A leucine in the middle of the target's first helix lies at the heart of this binding site, surrounded by nonpolar side chains from both helices of a 65-residue minibinder. The target is a MarR family transcriptional regulator.

Target sequence: MAQNAAKAEELVKTLRDTIVSLVRSDGPDLSARQLAVFLTCYLDESGHTVRGLASSLNVSKPAITRALDRLGELDLARRKVDPLDRRSVLVQRTPKGAAYLKEIRSIMGEAATEEARKGRSEEKKEQPARRTLRRVAAA

Starting binder sequence: SPEEEHEKIKEKVDRIFAMLLVIFVAMERKAGEDEETVKLFIKLAFKLRREMLEEMDEEFKEENS

Here is the predicted structure of the unmutated complex.
Amino acid sequence: MAQNAAKAEELVKTLRDTIVSLVRSDGPDLSARQLAVFLTCYLDESGHTVRGLASSLNVSKPAITRALDRLGELDLARRKVDPLDRRSVLVQRTPKGAAYLKEIRSIMGEAATEEARKGRSEEKKEQPARRTLRRVAAA
Amino acid sequence: SPEEEHEKIKEKVDRIFAMLLVIFVAMERKAGEDEETVKLFIKLAFKLRREMLEEMDEEFKEENS
Repeated sequence: MAQNAAKAEELVKTLRDTIVSLVRSDGPDLSARQLAVFLTCYLDESGHTVRGLASSLNVSKPAITRALDRLGELDLARRKVDPLDRRSVLVQRTPKGAAYLKEIRSIMGEAATEEARKGRSEEKKEQPARRTLRRVAAA
Repeated sequence: SPEEEHEKIKEKVDRIFAMLLVIFVAMERKAGEDEETVKLFIKLAFKLRREMLEEMDEEFKEENS
């Protein structure tokens, strides 16, 4: 339906703006695996254990452990042996990790708001950004 | 080298794309978004990925040709 297409296109524009913002940010330099582990720890119930992460992401437990060690170096997540089952390793969130996720969500929210605003003003905004860059360079 | 820096930036974009796609889909499904909309979003997101990477290559060639 046309409503589905309009929503999907808005999400894609928001996605593009968020990617650009994150590439330019001074945030942690994490690999794709490290980011996936981080996000799963904070967004999904399977992220409470190393076993859950390994299953959810279809990677080995040693690979999960290496990613968690990197996140631990940055204080974005920690691991702890389950006191009730020493063969299980729990994954704990940190205040810094929660703040980083909140920052990502804030960037996404700003991008979504900006794309909604652009939709209302499209006829007024065609091509002015390119001219603005040239004027700044010429000055 | 400029070629190595260019490839590093493209890899960063691709990694961030993959992770954000997962987040966007998860958030929309949790909010109850229609699955047809989610499927269309995924299709358009991969089109976006190709277009962004091609645009970066075109800009690199113009600046270094």

All structures and binding effects here are computed, so experiments might show something different. Each design is made from, and compared with, the parent sequence, meaning the best binder up to that point. Substitutions are always in the binder.

The first design combines R15->Y and L44->V. On binder helix 1, R15 rests against target S31, while L44 on helix 2 covers target A8, E9 and V12. The pair is predicted to impair binding severely. No reliable bound structure emerges, so the blame cannot be divided between the lost charge and the shortened nonpolar side chain. Neither substitution is kept.

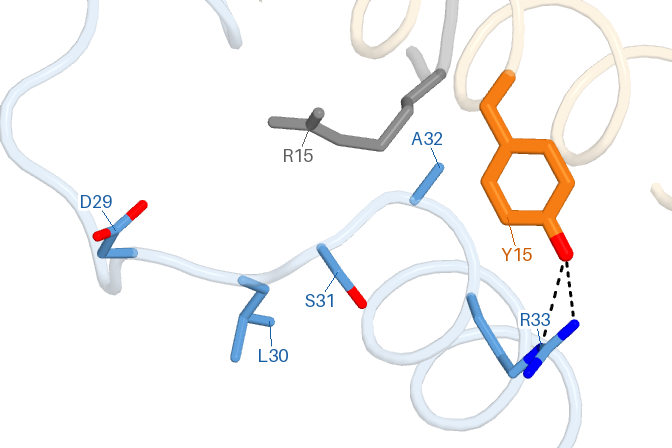
R15->Y near target D29, L30, S31, A32 and R33, with the old side chain in gray, the new one in orange and target residues in blue. Only one of the repeated predictions is pictured each time, with dashes for its possible hydrogen bonds; the discussion ignores those that don't recur across predictions.

E28->M replaces a helix 1 glutamate that lies against target L11. This is expected to enhance affinity, and the design becomes the parent sequence. Methionine touches the same leucine, and probably suits that nonpolar neighbor better than a carboxylate does. Elsewhere, binder E33 gains a salt bridge to target K7, and binder F41 loses contact with target A8.

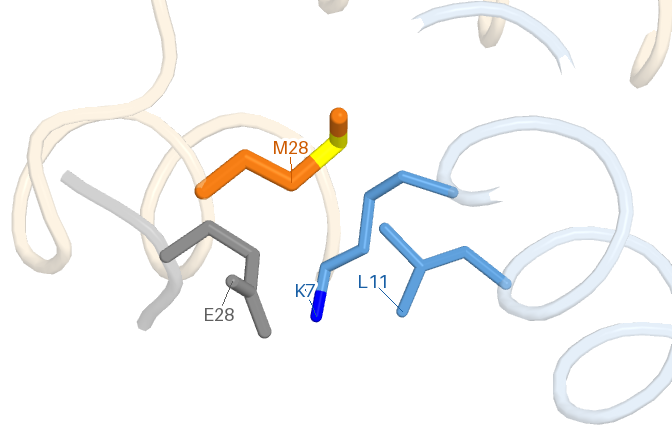
E28->M beside target K7 and L11.

Near the start of helix 2, T37->L removes a threonine that hydrogen bonds to target N4 and also touches K7. The substitution is computed to be favorable and is carried forward. Leucine gives up the hydrogen bond but contacts target N4, K7 and now A8, while binder D34 picks up a hydrogen bond to N4. Broader nonpolar contact may pay off here because a neighbor satisfies the asparagine.

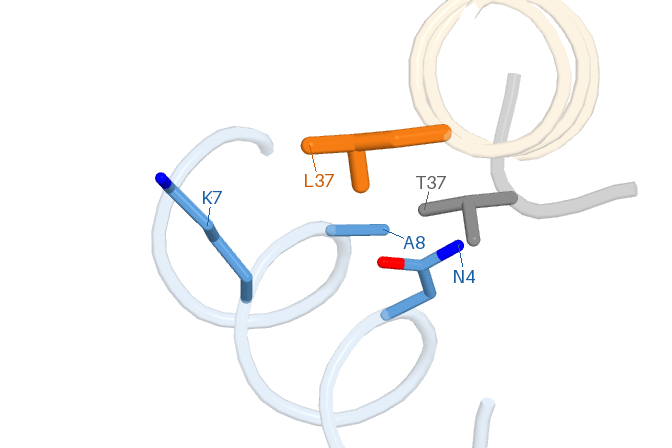
T37->L with target N4, K7 and A8.

One turn along, L40->P changes a leucine that sits on target A5 and A8. The design is predicted to be highly damaging and is dropped. The binder can no longer be placed with confidence. Proline lacks the backbone NH that a helix needs for hydrogen bonding, so it likely distorts helix 2 as well as removing the leucine's contacts.

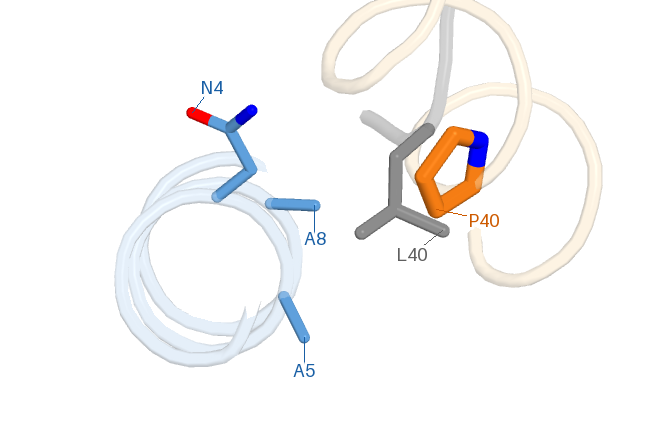
L40->P facing target N4, A5 and A8.

A45->W enlarges a helix 2 alanine that only grazes target V12 and L15. Affinity is expected to fall sharply, so alanine stays. There is no trustworthy complex to inspect, but the gap between the helices is plausibly too narrow for an indole ring. A light contact need not mean there is room to spare.

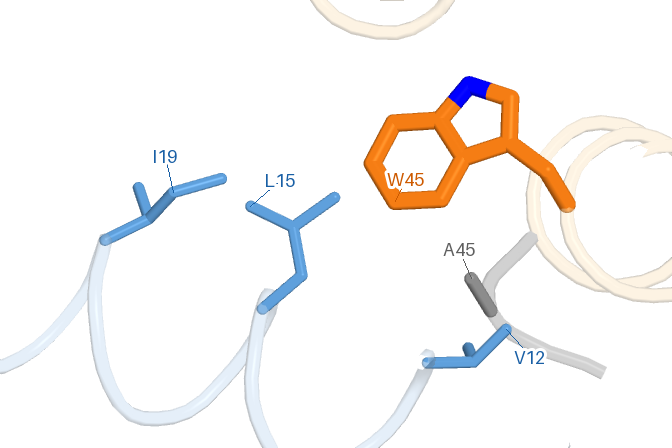
A45->W opposite target V12, L15 and I19.

Farther down helix 2, M56->L alters a residue with no lasting contact to the target. Predicted binding is essentially unchanged, and the parent sequence stands. Leucine does not engage the target either, which probably explains why the exchange matters so little.

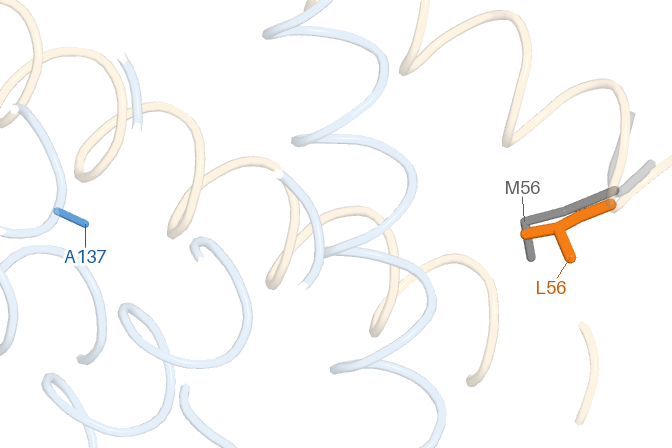
M56->L shown with target A137.

The next design pairs A26->H with E59->D. A26, on helix 1, has no consistent target partner, whereas E59, on helix 2, lies against target R134 and forms a salt bridge with it. Together the substitutions are predicted to improve binding, and both enter the parent sequence. H26 reaches target L43, D59 makes no persistent contact, and the bridge from binder E33 to target K7 disappears. The new contact with L43 is an appealing explanation, although the two substitutions are not tested separately.

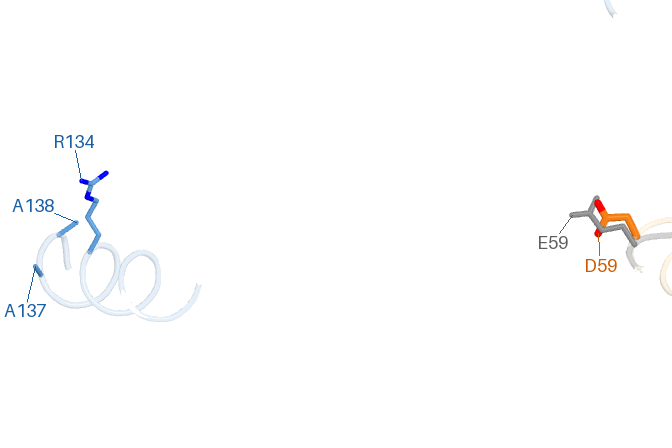
E59->D near target R134, A137 and A138.

I16->V is tried together with L37->T. I16, on helix 1, nestles among target I19, L22 and V23, and L37 touches target N4, K7 and A8. The combination is computed to be about neutral and is not adopted. Valine keeps the isoleucine's partners, and threonine trades the A8 contact for its earlier hydrogen bond to N4, which binder D34 loses. Binder I23 gains target L101 and I104, binder E33 regains its bridge to K7, and binder F24 loses target L11. Since leucine was favored over threonine when tried alone, gains and losses may be cancelling.

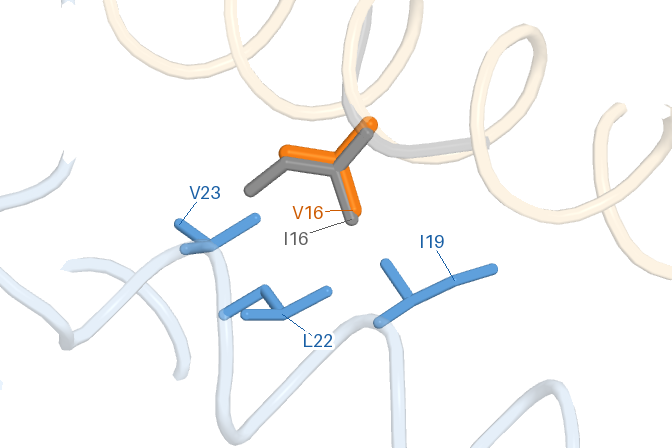
I16->V among target I19, L22 and V23.

H26->L exchanges the histidine that leans on target L43. This is expected to reduce affinity, and histidine is retained. Leucine also touches L43, so the contacts alone do not explain the difference. A ring able to form hydrogen bonds may suit this edge of the site better than a purely nonpolar group.

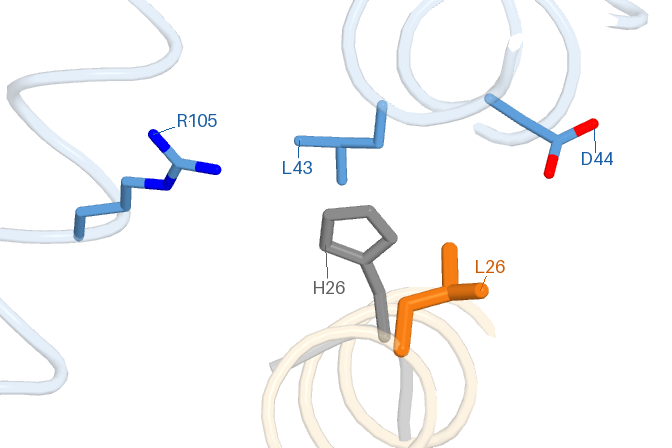
H26->L with target L43, D44 and R105.

Toward the other end of helix 1, K12->M replaces a lysine that lies along target V23 and hydrogen bonds to the backbone of V23 and S25. The computed effect is strongly unfavorable, and the design is set aside. Methionine preserves the nonpolar contact with V23 but not the hydrogen bonds. The lysine's amino group probably matters because it can satisfy backbone carbonyls left exposed where the target helix ends.

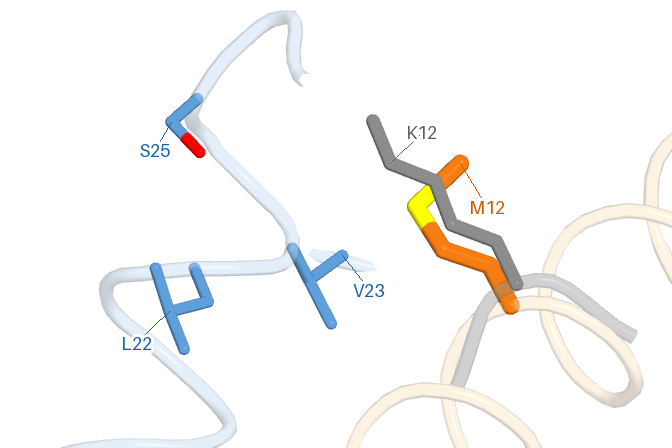
K12->M beside target L22, V23 and S25.

K12->W puts a large aromatic group in place of the same lysine, with its links to target V23 and S25. Binding is again predicted to be greatly impaired, so lysine remains. Tryptophan touches V23 without the backbone hydrogen bonds, and the binder shifts. Its R15 meets target A32 but loses a salt bridge to D29, while its M19 and L20 part from target I104 and M108, respectively. Both replacements suggest that nonpolar contact cannot stand in for the lysine's hydrogen bonds.

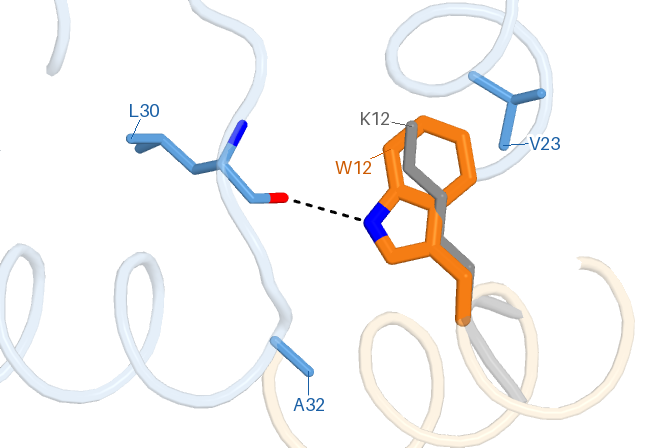
K12->W with target V23, L30 and A32, the old binder overlaid on the new pose.

In the middle of helix 1, L20->H changes a leucine enclosed by target L15, T18, I19, L22 and M108. A large loss of affinity is expected, and the substitution is discarded. No dependable binding arrangement is found. Burying a polar ring in this mostly hydrophobic pocket would likely strip it of water without offering good partners in return.

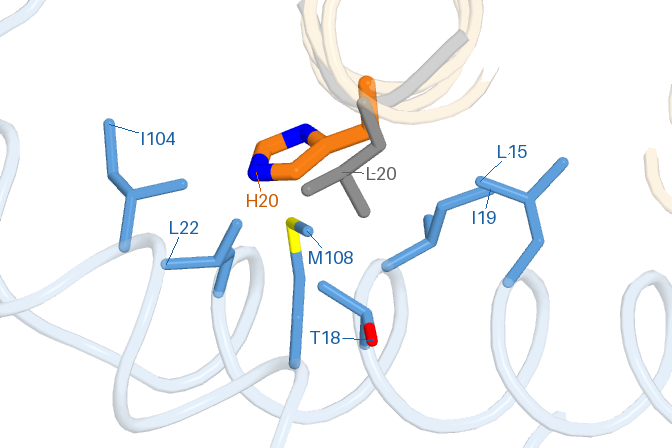
L20->H amid target L15, T18, I19, L22, I104 and M108.

F24->Y and F41->Y together add a hydroxyl to one ring on each binder helix. F24 contacts target L11, T14, L15 and M108, and F41 contacts target L11, V12 and L15. The design is predicted to be very damaging, and both phenylalanines stay. Y24 holds only L15 and M108, and Y41 only L11 and V12. New contacts from binder L44 to target E9 and from binder E55 to target R16, the latter a salt bridge, do not compensate. Hydroxyls probably fit poorly on this nonpolar surface, though either tyrosine could account for most of the loss.

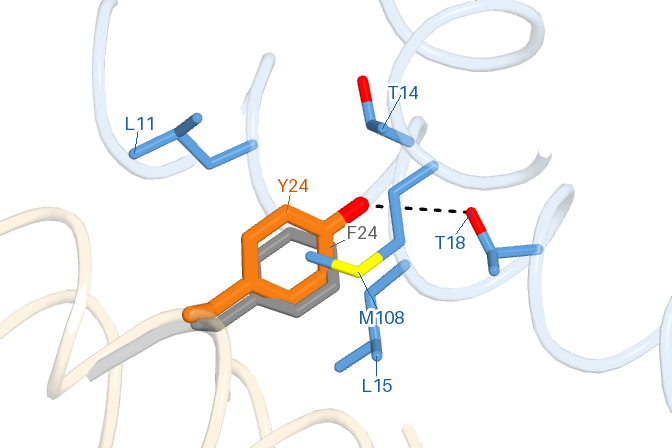
F24->Y against target L11, T14, L15, T18 and M108.

M27->D places a short acidic side chain on helix 1, where methionine touches target M108. The substitution is predicted to be advantageous and joins the parent sequence. Aspartate leaves M108 and forms a salt bridge with target R105, which likely outweighs the lost contact. Compare binder position 28, where removing an acid is favored: adjacent positions can face quite different chemistry.

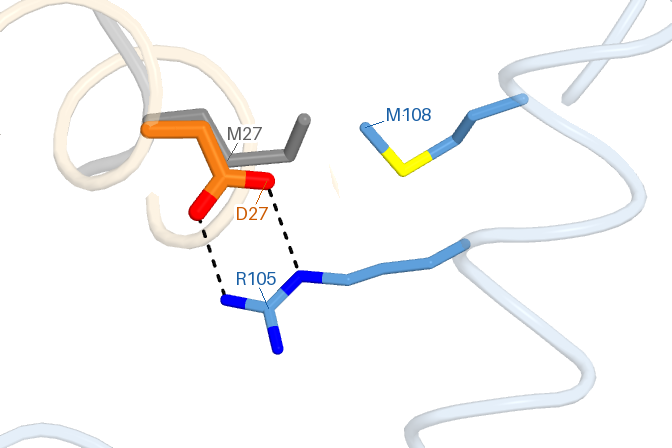
M27->D near target R105 and M108.

On helix 2, L48->T shortens a leucine that spans target V12, L15 and R16. This is predicted to be tolerated, with no clear gain, so the parent sequence keeps leucine. Threonine still reaches V12 and R16 but not L15. That loss may be cheap because several other binder side chains already cover L15.

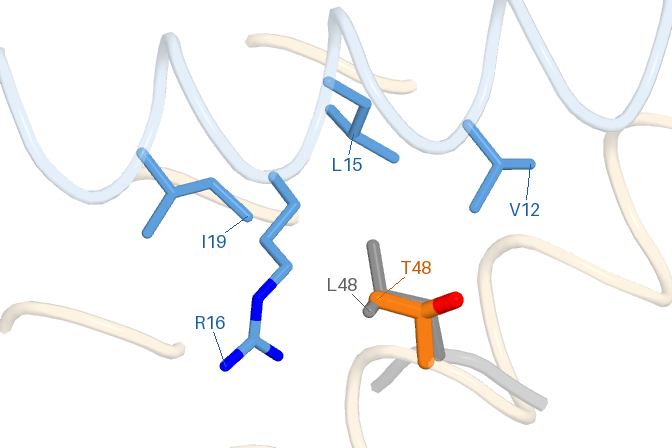
L48->T with target V12, L15, R16 and I19.

E62->D trims a glutamate near the binder's C terminus that has no stable target partner. Computed binding hardly moves, and the substitution is left out. Aspartate carries the same charge and likewise makes no regular contact, so the interface probably feels little difference.

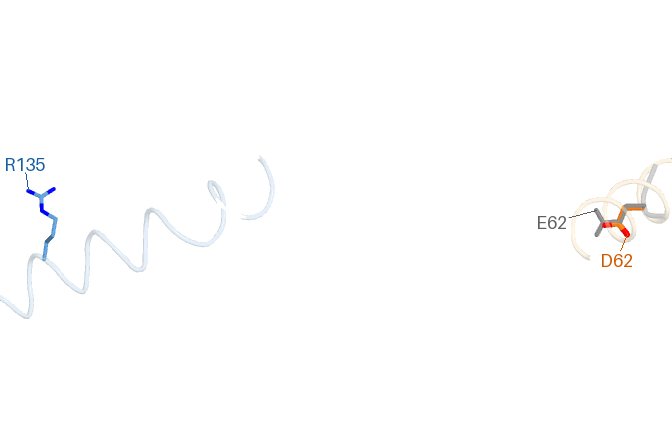
E62->D shown with target R135.

The best design overall carries A26->H, M27->D, E28->M, T37->L and E59->D. It is predicted to bind far better than the starting binder, and its interface is modelled with confidence.

Final binder sequence: SPEEEHEKIKEKVDRIFAMLLVIFVHDMRKAGEDEELVKLFIKLAFKLRREMLEEMDEDFKEENS

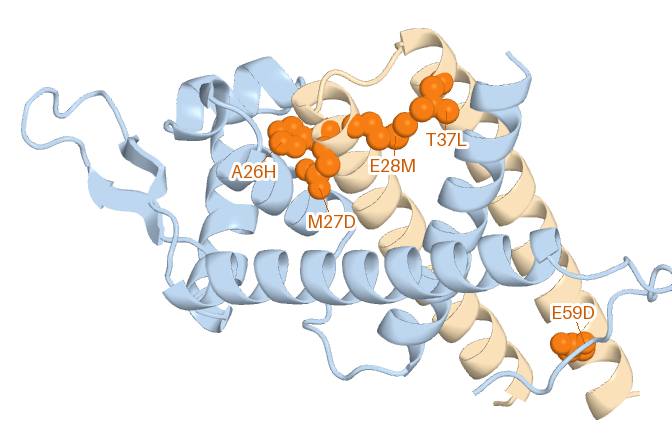
The whole final complex, with the target in pale blue, the binder in pale orange and side chains that differ from the start as orange spheres.

The predictions favor a binder that covers the target's first helix, from A8 to V23, with hydrophobic side chains. Binder I16, F17, L20, F24 and F41 form the center, flanked by M28, L37, L40, L44, L48 and M52, while M19, V22 and I23 reach target L39. Positions 28 and 37 favor nonpolar residues, and smaller side chains appear acceptable at 48 and perhaps 16.

Around that core, the models favor polar groups with specific partners: lysine at binder position 12 for the backbone of target V23 and S25, aspartate at 27 for target R105, and histidine over leucine at 26, where the final complex shows a hydrogen bond to the backbone of target L43. Binder R15, D34 and E55 complete the rim by pairing with target D29, N4 and R16, respectively. Conservative changes at 56 and 62 offer little. The predictions argue against a nonpolar residue at 12, a polar ring at 20, proline at 40 and bulk at 45, and against the paired substitutions F24->Y with F41->Y and R15->Y with L44->V.